# Minibinder edits against a Rhizobium response regulator

The target is a response regulator, or possibly one domain of it, from an unclassified Rhizobium.

Target sequence: MTTPLALDGCAVLVVEDNYFVAVDTQRTLITAGAVVFGPAANEQDAMRMMQTMSPTFAVVDVNLGQGPSFHVAEALADRGVPFIFVTGYSDLDAPDRFKDIVRIEKPAPMENIVNELHRMKKDILARPS

Starting binder sequence: SKKFFEEVKKKLVRRKPEYEEYFLKYIKKKNPNIDEETLKEIFEAVYEALFIIAEISKSEEEFKRLAFKLIDLFKELLK

Folding the sequences together gives this model.
Amino acid sequence: MTTPLALDGCAVLVVEDNYFVAVDTQRTLITAGAVVFGPAANEQDAMRMMQTMSPTFAVVDVNLGQGPSFHVAEALADRGVPFIFVTGYSDLDAPDRFKDIVRIEKPAPMENIVNELHRMKKDILARPS
Amino acid sequence: SKKFFEEVKKKLVRRKPEYEEYFLKYIKKKNPNIDEETLKEIFEAVYEALFIIAEISKSEEEFKRLAFKLIDLFKELLK
Repeated sequence: MTTPLALDGCAVLVVEDNYFVAVDTQRTLITAGAVVFGPAANEQDAMRMMQTMSPTFAVVDVNLGQGPSFHVAEALADRGVPFIFVTGYSDLDAPDRFKDIVRIEKPAPMENIVNELHRMKKDILARPS
Repeated sequence: SKKFFEEVKKKLVRRKPEYEEYFLKYIKKKNPNIDEETLKEIFEAVYEALFIIAEISKSEEEFKRLAFKLIDLFKELLK
């Protein structure tokens, strides 16, 4: 019998175009108990995975090599998938819709990513409805 | 297919300084006594292997699987 891990039962879509960061993120999330979708290295791949899979959370880099873009975040929000941003832009001017979304600045400590997803998981499980 | 692999190669050329910076900082943080010249040589080897994987892979999924395995193995070796 094993103790449940922080992200047991979570399926996390990782959207990150830096292959080294993506590997670190994937490994950390798997060690925390999650199933990882992707990592997706571009918007097209991320959109495809959202349509064909059922992520419970996402971790999203706003810059996939073409400058900041919020298309993936808009698609996640439209689908009701909670997510966090991981970004290298300290003064990111995000749309008002996303002003309250958690942002973790790069280089992101991996434990911060796990802790935020765990907090979000606990918030969802605590909902009365 | 071939368009995906051409875009991967372009990204590898363009983003090399960013990838190297991440690799060196991460590894030196975990292993501060490792010689920096040696780390740069290892990074170059990993980086060239990524180009080879892009050349030989038959699908995007195969590329990602092999690339992620390669990077993961180097993390274990440098642990």

All structures and binding outcomes here are predictions from modeled complexes, not measurements.

## Contacts around target F20 and P39

The edit F23M leaves the binder's predicted affinity about as it is. Binder F23, on helix 1, rests against target F20, and methionine does the same. A flexible nonpolar side chain appears able to stand in for the ring here. The starting design remains the parent.

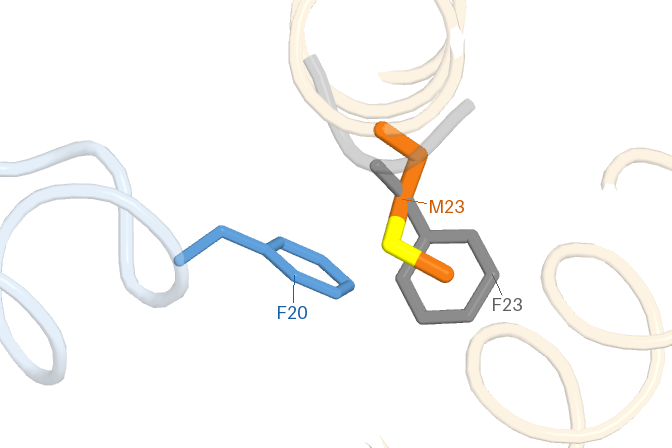
F23M beside target F20, with the old side chain in gray, the new one in orange and target residues in blue. Here and below, any dashes link polar atoms that lie close in one sampled model; the text counts only contacts that most of the models share.

The predicted affinity of the R14Y/F68L design falls below the parent's. In the parent, R14 on helix 1 only grazes target G65, whereas F68 on helix 3 lies against target Y19, V23 and P39. The edited complex cannot be modeled reliably, so the new contacts are unknown. Losing the better-connected ring is a plausible cause, but the edits are not separated, and neither is kept.

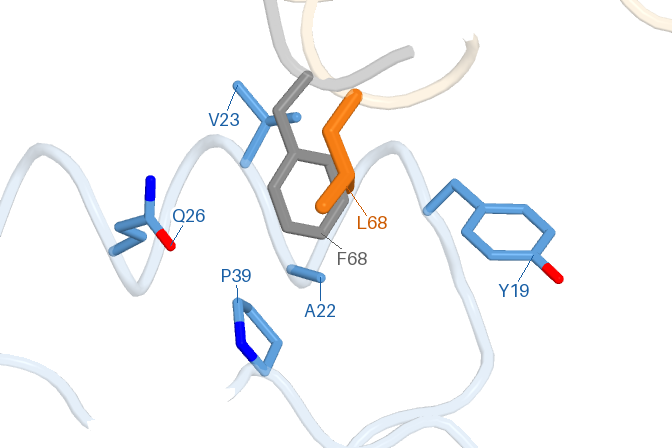
F68L with target Y19, A22, V23, Q26 and P39.

F68A, applied alone, yields a binder expected to hold the target more loosely. Again the model gives no dependable placement. Alanine's methyl group is unlikely to span target Y19, V23 and P39 as phenylalanine does, which suggests that this nonpolar patch needs a large side chain. The parent is unchanged.

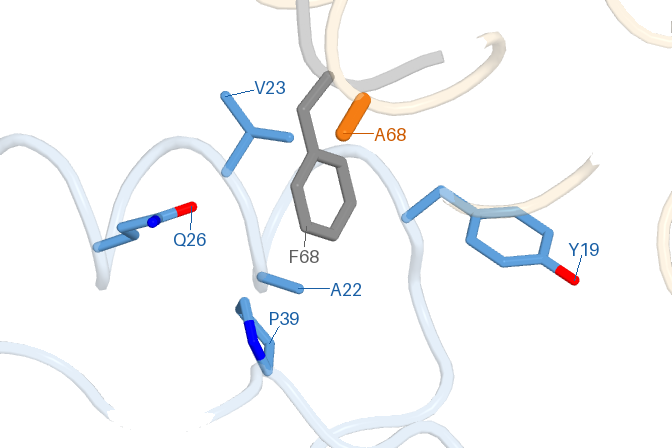
F68A with target Y19, A22, V23, Q26 and P39.

With F68Y, predicted binding is greatly improved. Tyrosine preserves the ring's contacts with target Y19, V23 and P39 and also reaches target A22. The gain comes even though binder E61 now sits near the similarly charged target D45. Taken with the leucine and alanine designs, this suggests that the site favors an aromatic ring and has room for a polar tip. This design becomes the parent.

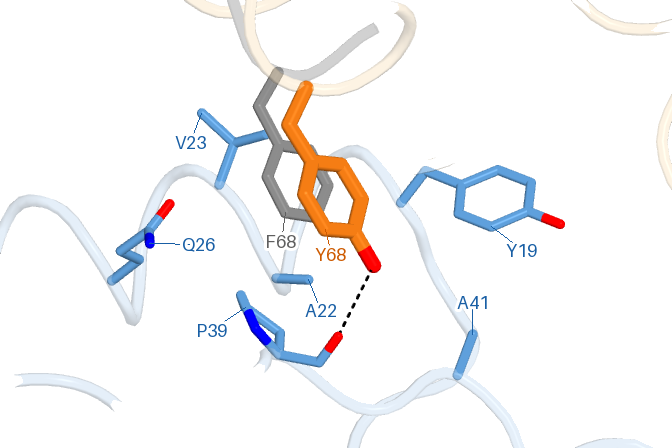
F68Y with target Y19, A22, V23, Q26, P39 and A41.

## Target acids D17, D24 and D45

The R15L/E61F design is predicted to be a much weaker binder than the parent. R15, on helix 1, forms a salt bridge with target D17, which leucine cannot do. Replacing E61, on helix 3, removes a charge that may repel target D45, but any benefit is not apparent. The lost salt bridge is a reasonable suspect, although the paired edits and an uncertain modeled complex leave the cause open. Both edits are dropped.

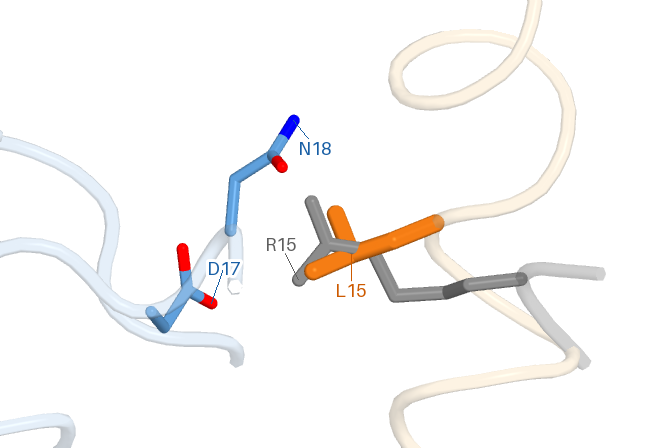
R15L with target D17 and N18.

Y22R with F23L gives a far worse binder in the prediction. In the parent, Y22 on helix 1 covers target F20, V21 and D24 and hydrogen bonds to D24, while its neighbor F23 also meets target F20. Arginine could in principle pair with the acid, but no reliable arrangement emerges. Since methionine is tolerated at 23, suspicion leans toward the loss of Y22, though leucine's branched shape may also matter. The parent stays.

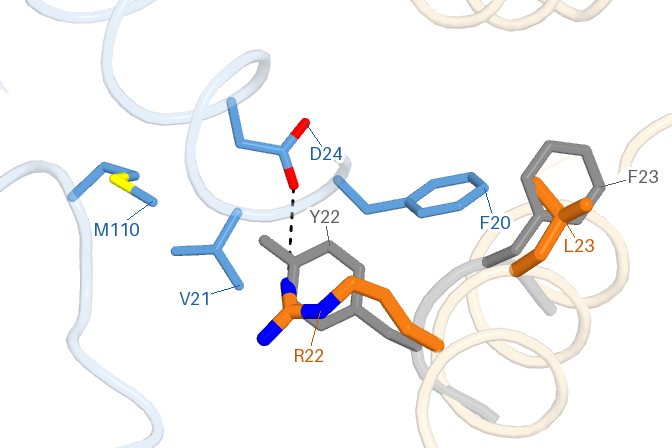
Y22R and F23L with target F20, V21, D24 and M110.

## The target helix from F20 to R27

D72W has essentially no effect on predicted affinity. D72, on helix 3, touches target V23 and forms a salt bridge with target R27. Tryptophan gives up the charge pair but lies against both residues. An indole ring can sit favorably along an arginine, so one interaction may simply offset the other. The edit is not carried forward.

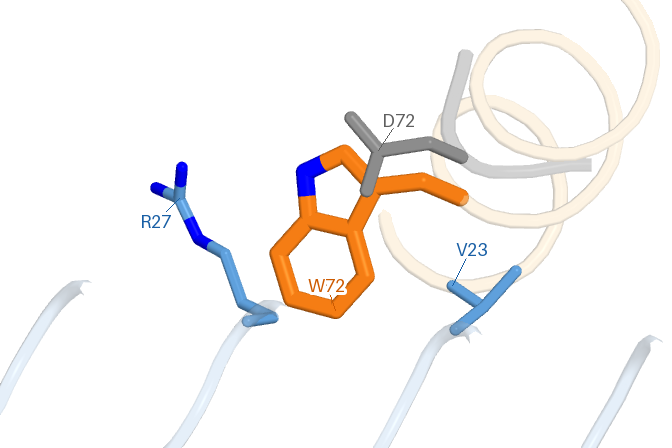
D72W with target V23 and R27.

The modeled affinity of the F5A/V46L design rises above the parent's. Position 5, on helix 1, has no persistent target contact with either side chain. V46, on helix 2, meets target F20 in the starting design but no longer does so steadily in the parent, and the longer leucine restores that contact.

Meanwhile, binder Y68 loses touch with target A22, and binder K75 loses a hydrogen bond to the target F20 backbone. Fuller enclosure of F20 could explain the net gain, but an indirect effect of F5A cannot be excluded. Both edits enter the parent.

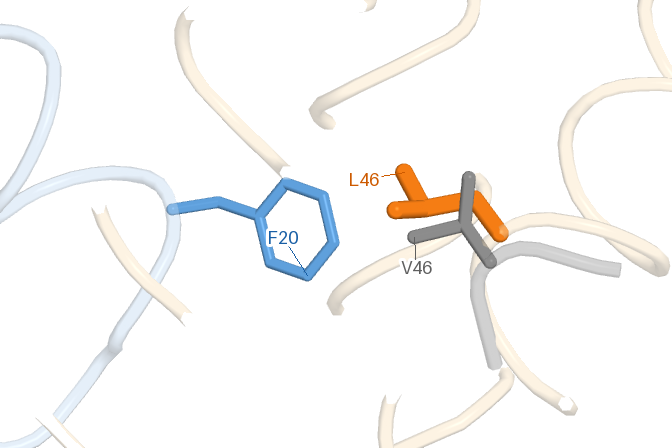
V46L beside target F20.

K75Y yields a binder predicted to be far tighter. The lysine, on helix 3, forms a salt bridge with target D24. Tyrosine instead lies along target V23, D24 and R27 and hydrogen bonds to the backbone of target F20. Broad ring contact with a polar anchor appears to be worth more here than the charge pair.

The surroundings adjust too. Binder Y26 and the backbone of binder D72 gain hydrogen bonds to target R27, and binder Y68 gains one to the target P39 backbone. Binder E60 is no longer close to target D45, easing a possible repulsion, while binder D72 and E76 give up packing against target V23 and R27, respectively. This design becomes the parent.

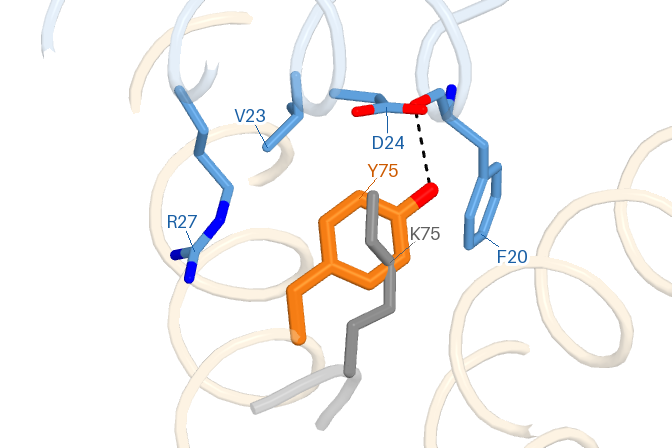
K75Y with target F20, V23, D24 and R27.

## Target Y19 and the edges of the interface

With F63Q, binding would probably be severely compromised. F63, on helix 3, presses against target Y19. Glutamine offers that tyrosine a hydrogen bond in place of nonpolar contact. Binder Y75 picks up packing with target F20, but binder Y19 separates from target Y19, and the hydrogen bonds from binder E18 and Y26 to target N18 and R27 disappear. The ring seems to support contacts beyond its own, and F63 is retained.

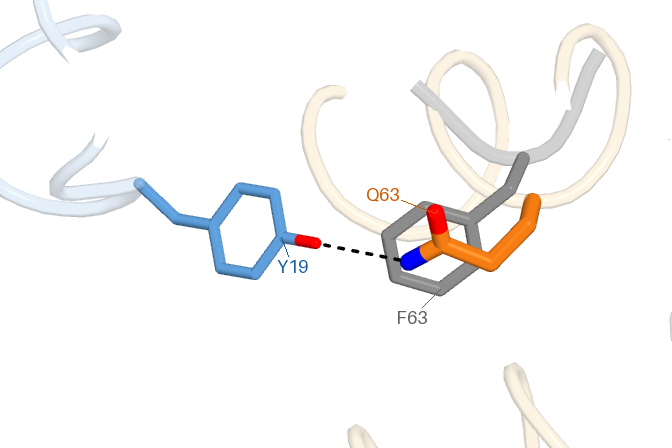
F63Q beside target Y19.

The K11R/Y22L design is expected to bind much more weakly than the parent. K11, on helix 1, touches target Y19 and hydrogen bonds to the target D17 backbone; arginine keeps the contact but moves its hydrogen bond to target Y19. Leucine at 22 still meets target V21 and reaches target P107, but loses the tyrosine's hold on target F20 and D24.

Binder Y19 and K25 gain contacts with the target D17 backbone and P107, respectively, while binder Y26 loses its bond to target R27. Both designs that replace Y22 fare badly, which points to that tyrosine, although neither isolates it. The edits are discarded.

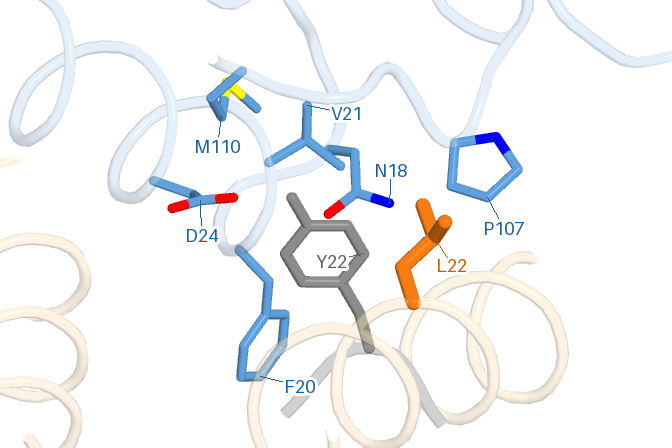
Y22L with target N18, F20, V21, D24, P107 and M110.

F63K makes a far worse binder in the model. Lysine only brushes target Y19, and binder K11 and L12 lose their contacts with that ring as well. K11 also loses its hydrogen bond to the target D17 backbone. Binder Y19 bonds to that backbone instead and binder A67 meets target Y19, evidently without making up the difference. Like glutamine, a flexible side chain with a polar end appears ill suited to this position, and the parent stands.

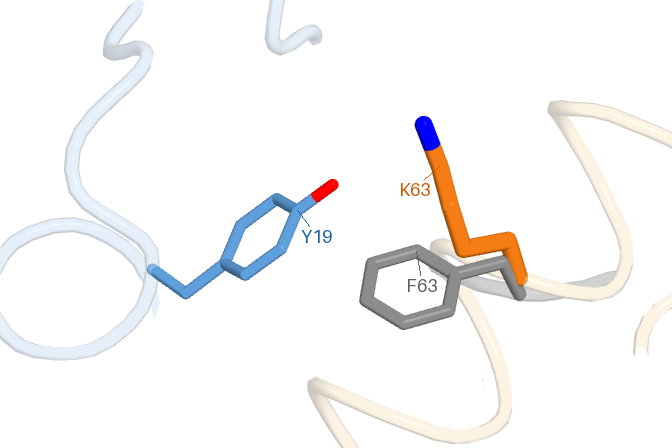
F63K beside target Y19.

Together, K64L and K79E leave predicted affinity about unchanged. On helix 3, leucine trades the salt bridge between K64 and target D45 for packing against target Y19 and A41. At the binder's C terminus, glutamate turns a like-charge approach to target R27 into a salt bridge, and binder Y75 also gains packing with target F20. The edits may offset each other, or each may matter little. Neither is adopted.

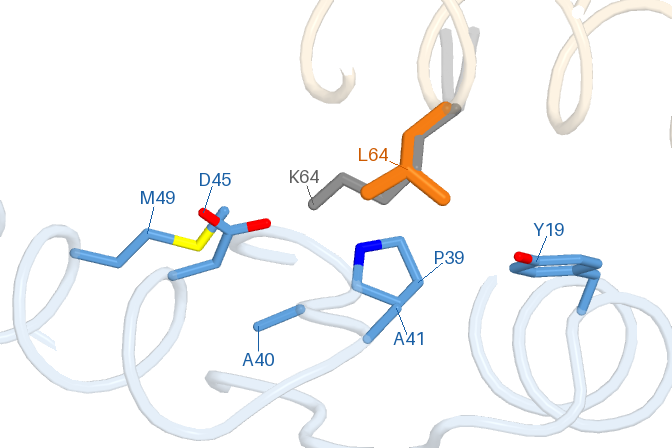
K64L with target Y19, P39, A40, A41, D45 and M49.

The K2R design's affinity probably stays level with the parent's. Position 2 lies in the N-terminal loop, where neither side chain engages the target consistently, and the charge is conserved. Binder Y75 again gains packing with target F20, with no evident benefit. The parent is kept.

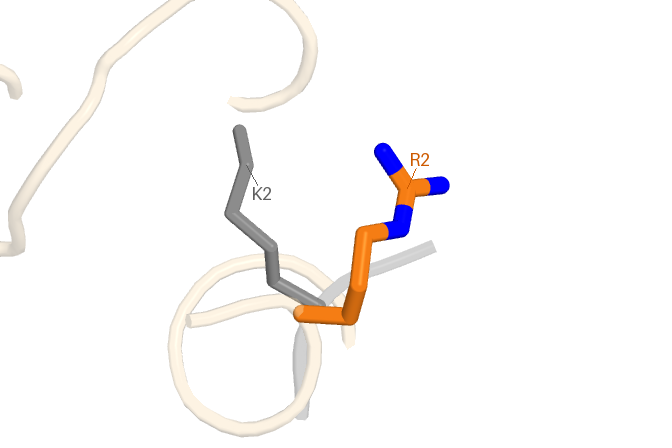
K2R, with no target residue close enough to be drawn.

D72E and E76D together yield a binder predicted to be looser. Both helix 3 positions remain acidic and keep their salt bridges to target R27, but the hydrogen bond from the backbone of 72 to that arginine is lost. Lengthening one acid and shortening the other may disturb the fit around R27, though neither edit can be blamed alone. Both are set aside.

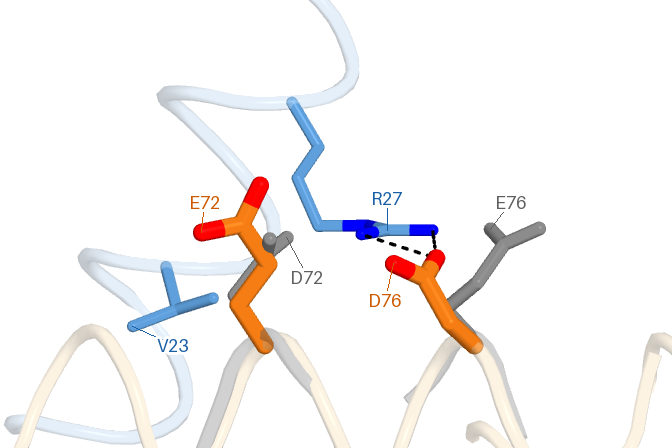
D72E and E76D with target V23 and R27.

With F63L, predicted binding is weakened, though less than with glutamine or lysine. Leucine makes only marginal contact with target Y19, and binder K11, L12 and Y19 all lose their packing against it. As with lysine, binder A67 meets target Y19 and binder Y19 bonds to the target D17 backbone. Across these substitutions, nonpolar character seems to limit the damage without replacing the broad, flat ring. F63 stays.

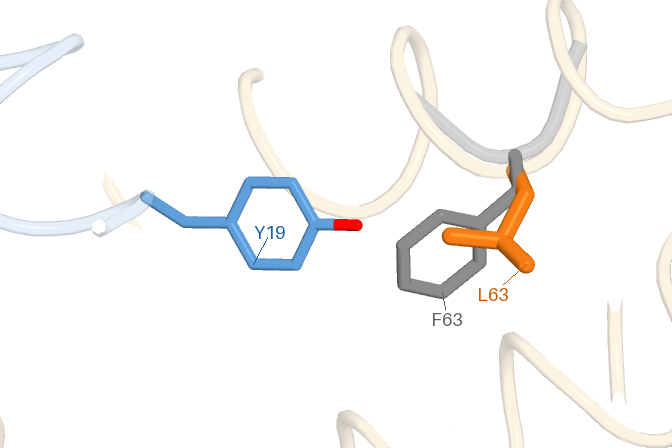
F63L beside target Y19.

The L50R/K64A design is a much weaker binder than the parent, according to the prediction. L50, on helix 2, sits against target F20. Arginine touches both target F20 and Y19 but brings a charge into this nonpolar cluster. Alanine at 64 removes the salt bridge to target D45 and supplies no lasting contact in return.

Binder K11 and L12 also leave target Y19. K11 exchanges its bond to the target D17 backbone for packing with D17 and bonds to the backbones of target A41 and L64. The charge at 50 is a plausible cause, since the K64L/K79E design tolerates loss of the same salt bridge, but that design gains compensating contacts. Neither edit is kept.

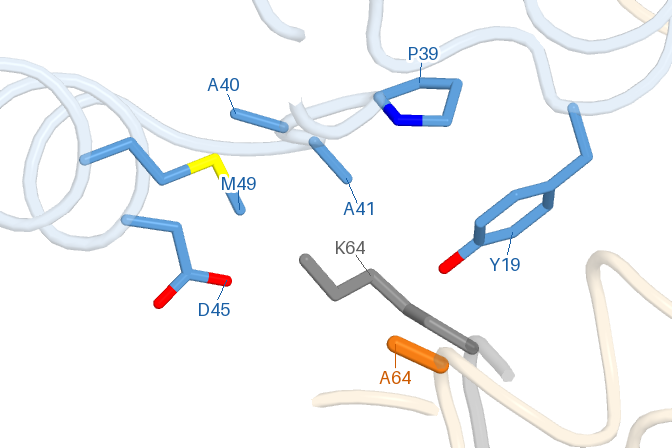
K64A with target Y19, P39, A40, A41, D45 and M49.

## The resulting complex

The best design carries F5A, V46L, F68Y and K75Y. It is predicted to bind far better than the starting design, and its interface is modeled with confidence.

Final binder sequence: SKKFAEEVKKKLVRRKPEYEEYFLKYIKKKNPNIDEETLKEIFEALYEALFIIAEISKSEEEFKRLAYKLIDLFYELLK

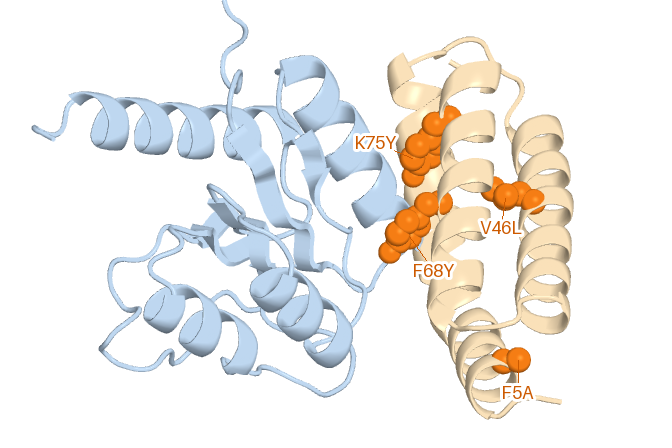
The whole final complex, with the target in pale blue, the binder in pale orange and side chains that differ from the start as orange spheres.

## What this target wants from a binder

The predictions favor nonpolar and aromatic side chains around target Y19 and F20. Target Y19 is met by binder K11, L12, Y19, F63, Y68 and I71, with phenylalanine preferred at 63 over every replacement tried. Target F20 is surrounded by binder Y19, Y22, F23, F43, L46, L50 and I71. Methionine also serves at 23, and leucine at 46 is favored in combination with F5A.

The largest predicted gains come from tyrosines at binder positions 68 and 75, which in the final model combine ring packing with hydrogen bonds to the backbones of target P39 and F20, respectively. At the edges, the predictions favor keeping binder R15 near target D17, Y22 against target D24, and D72 and E76 around target R27, although the evidence comes from paired edits and tryptophan at 72 is tolerated in an earlier parent.

The changes to avoid are removing the ring at 63 or 68 and, less certainly, replacing Y22 or placing a charge at 50. A salt bridge is not automatically the best contact: at 75, the predictions clearly prefer a ring that fits along the target helix.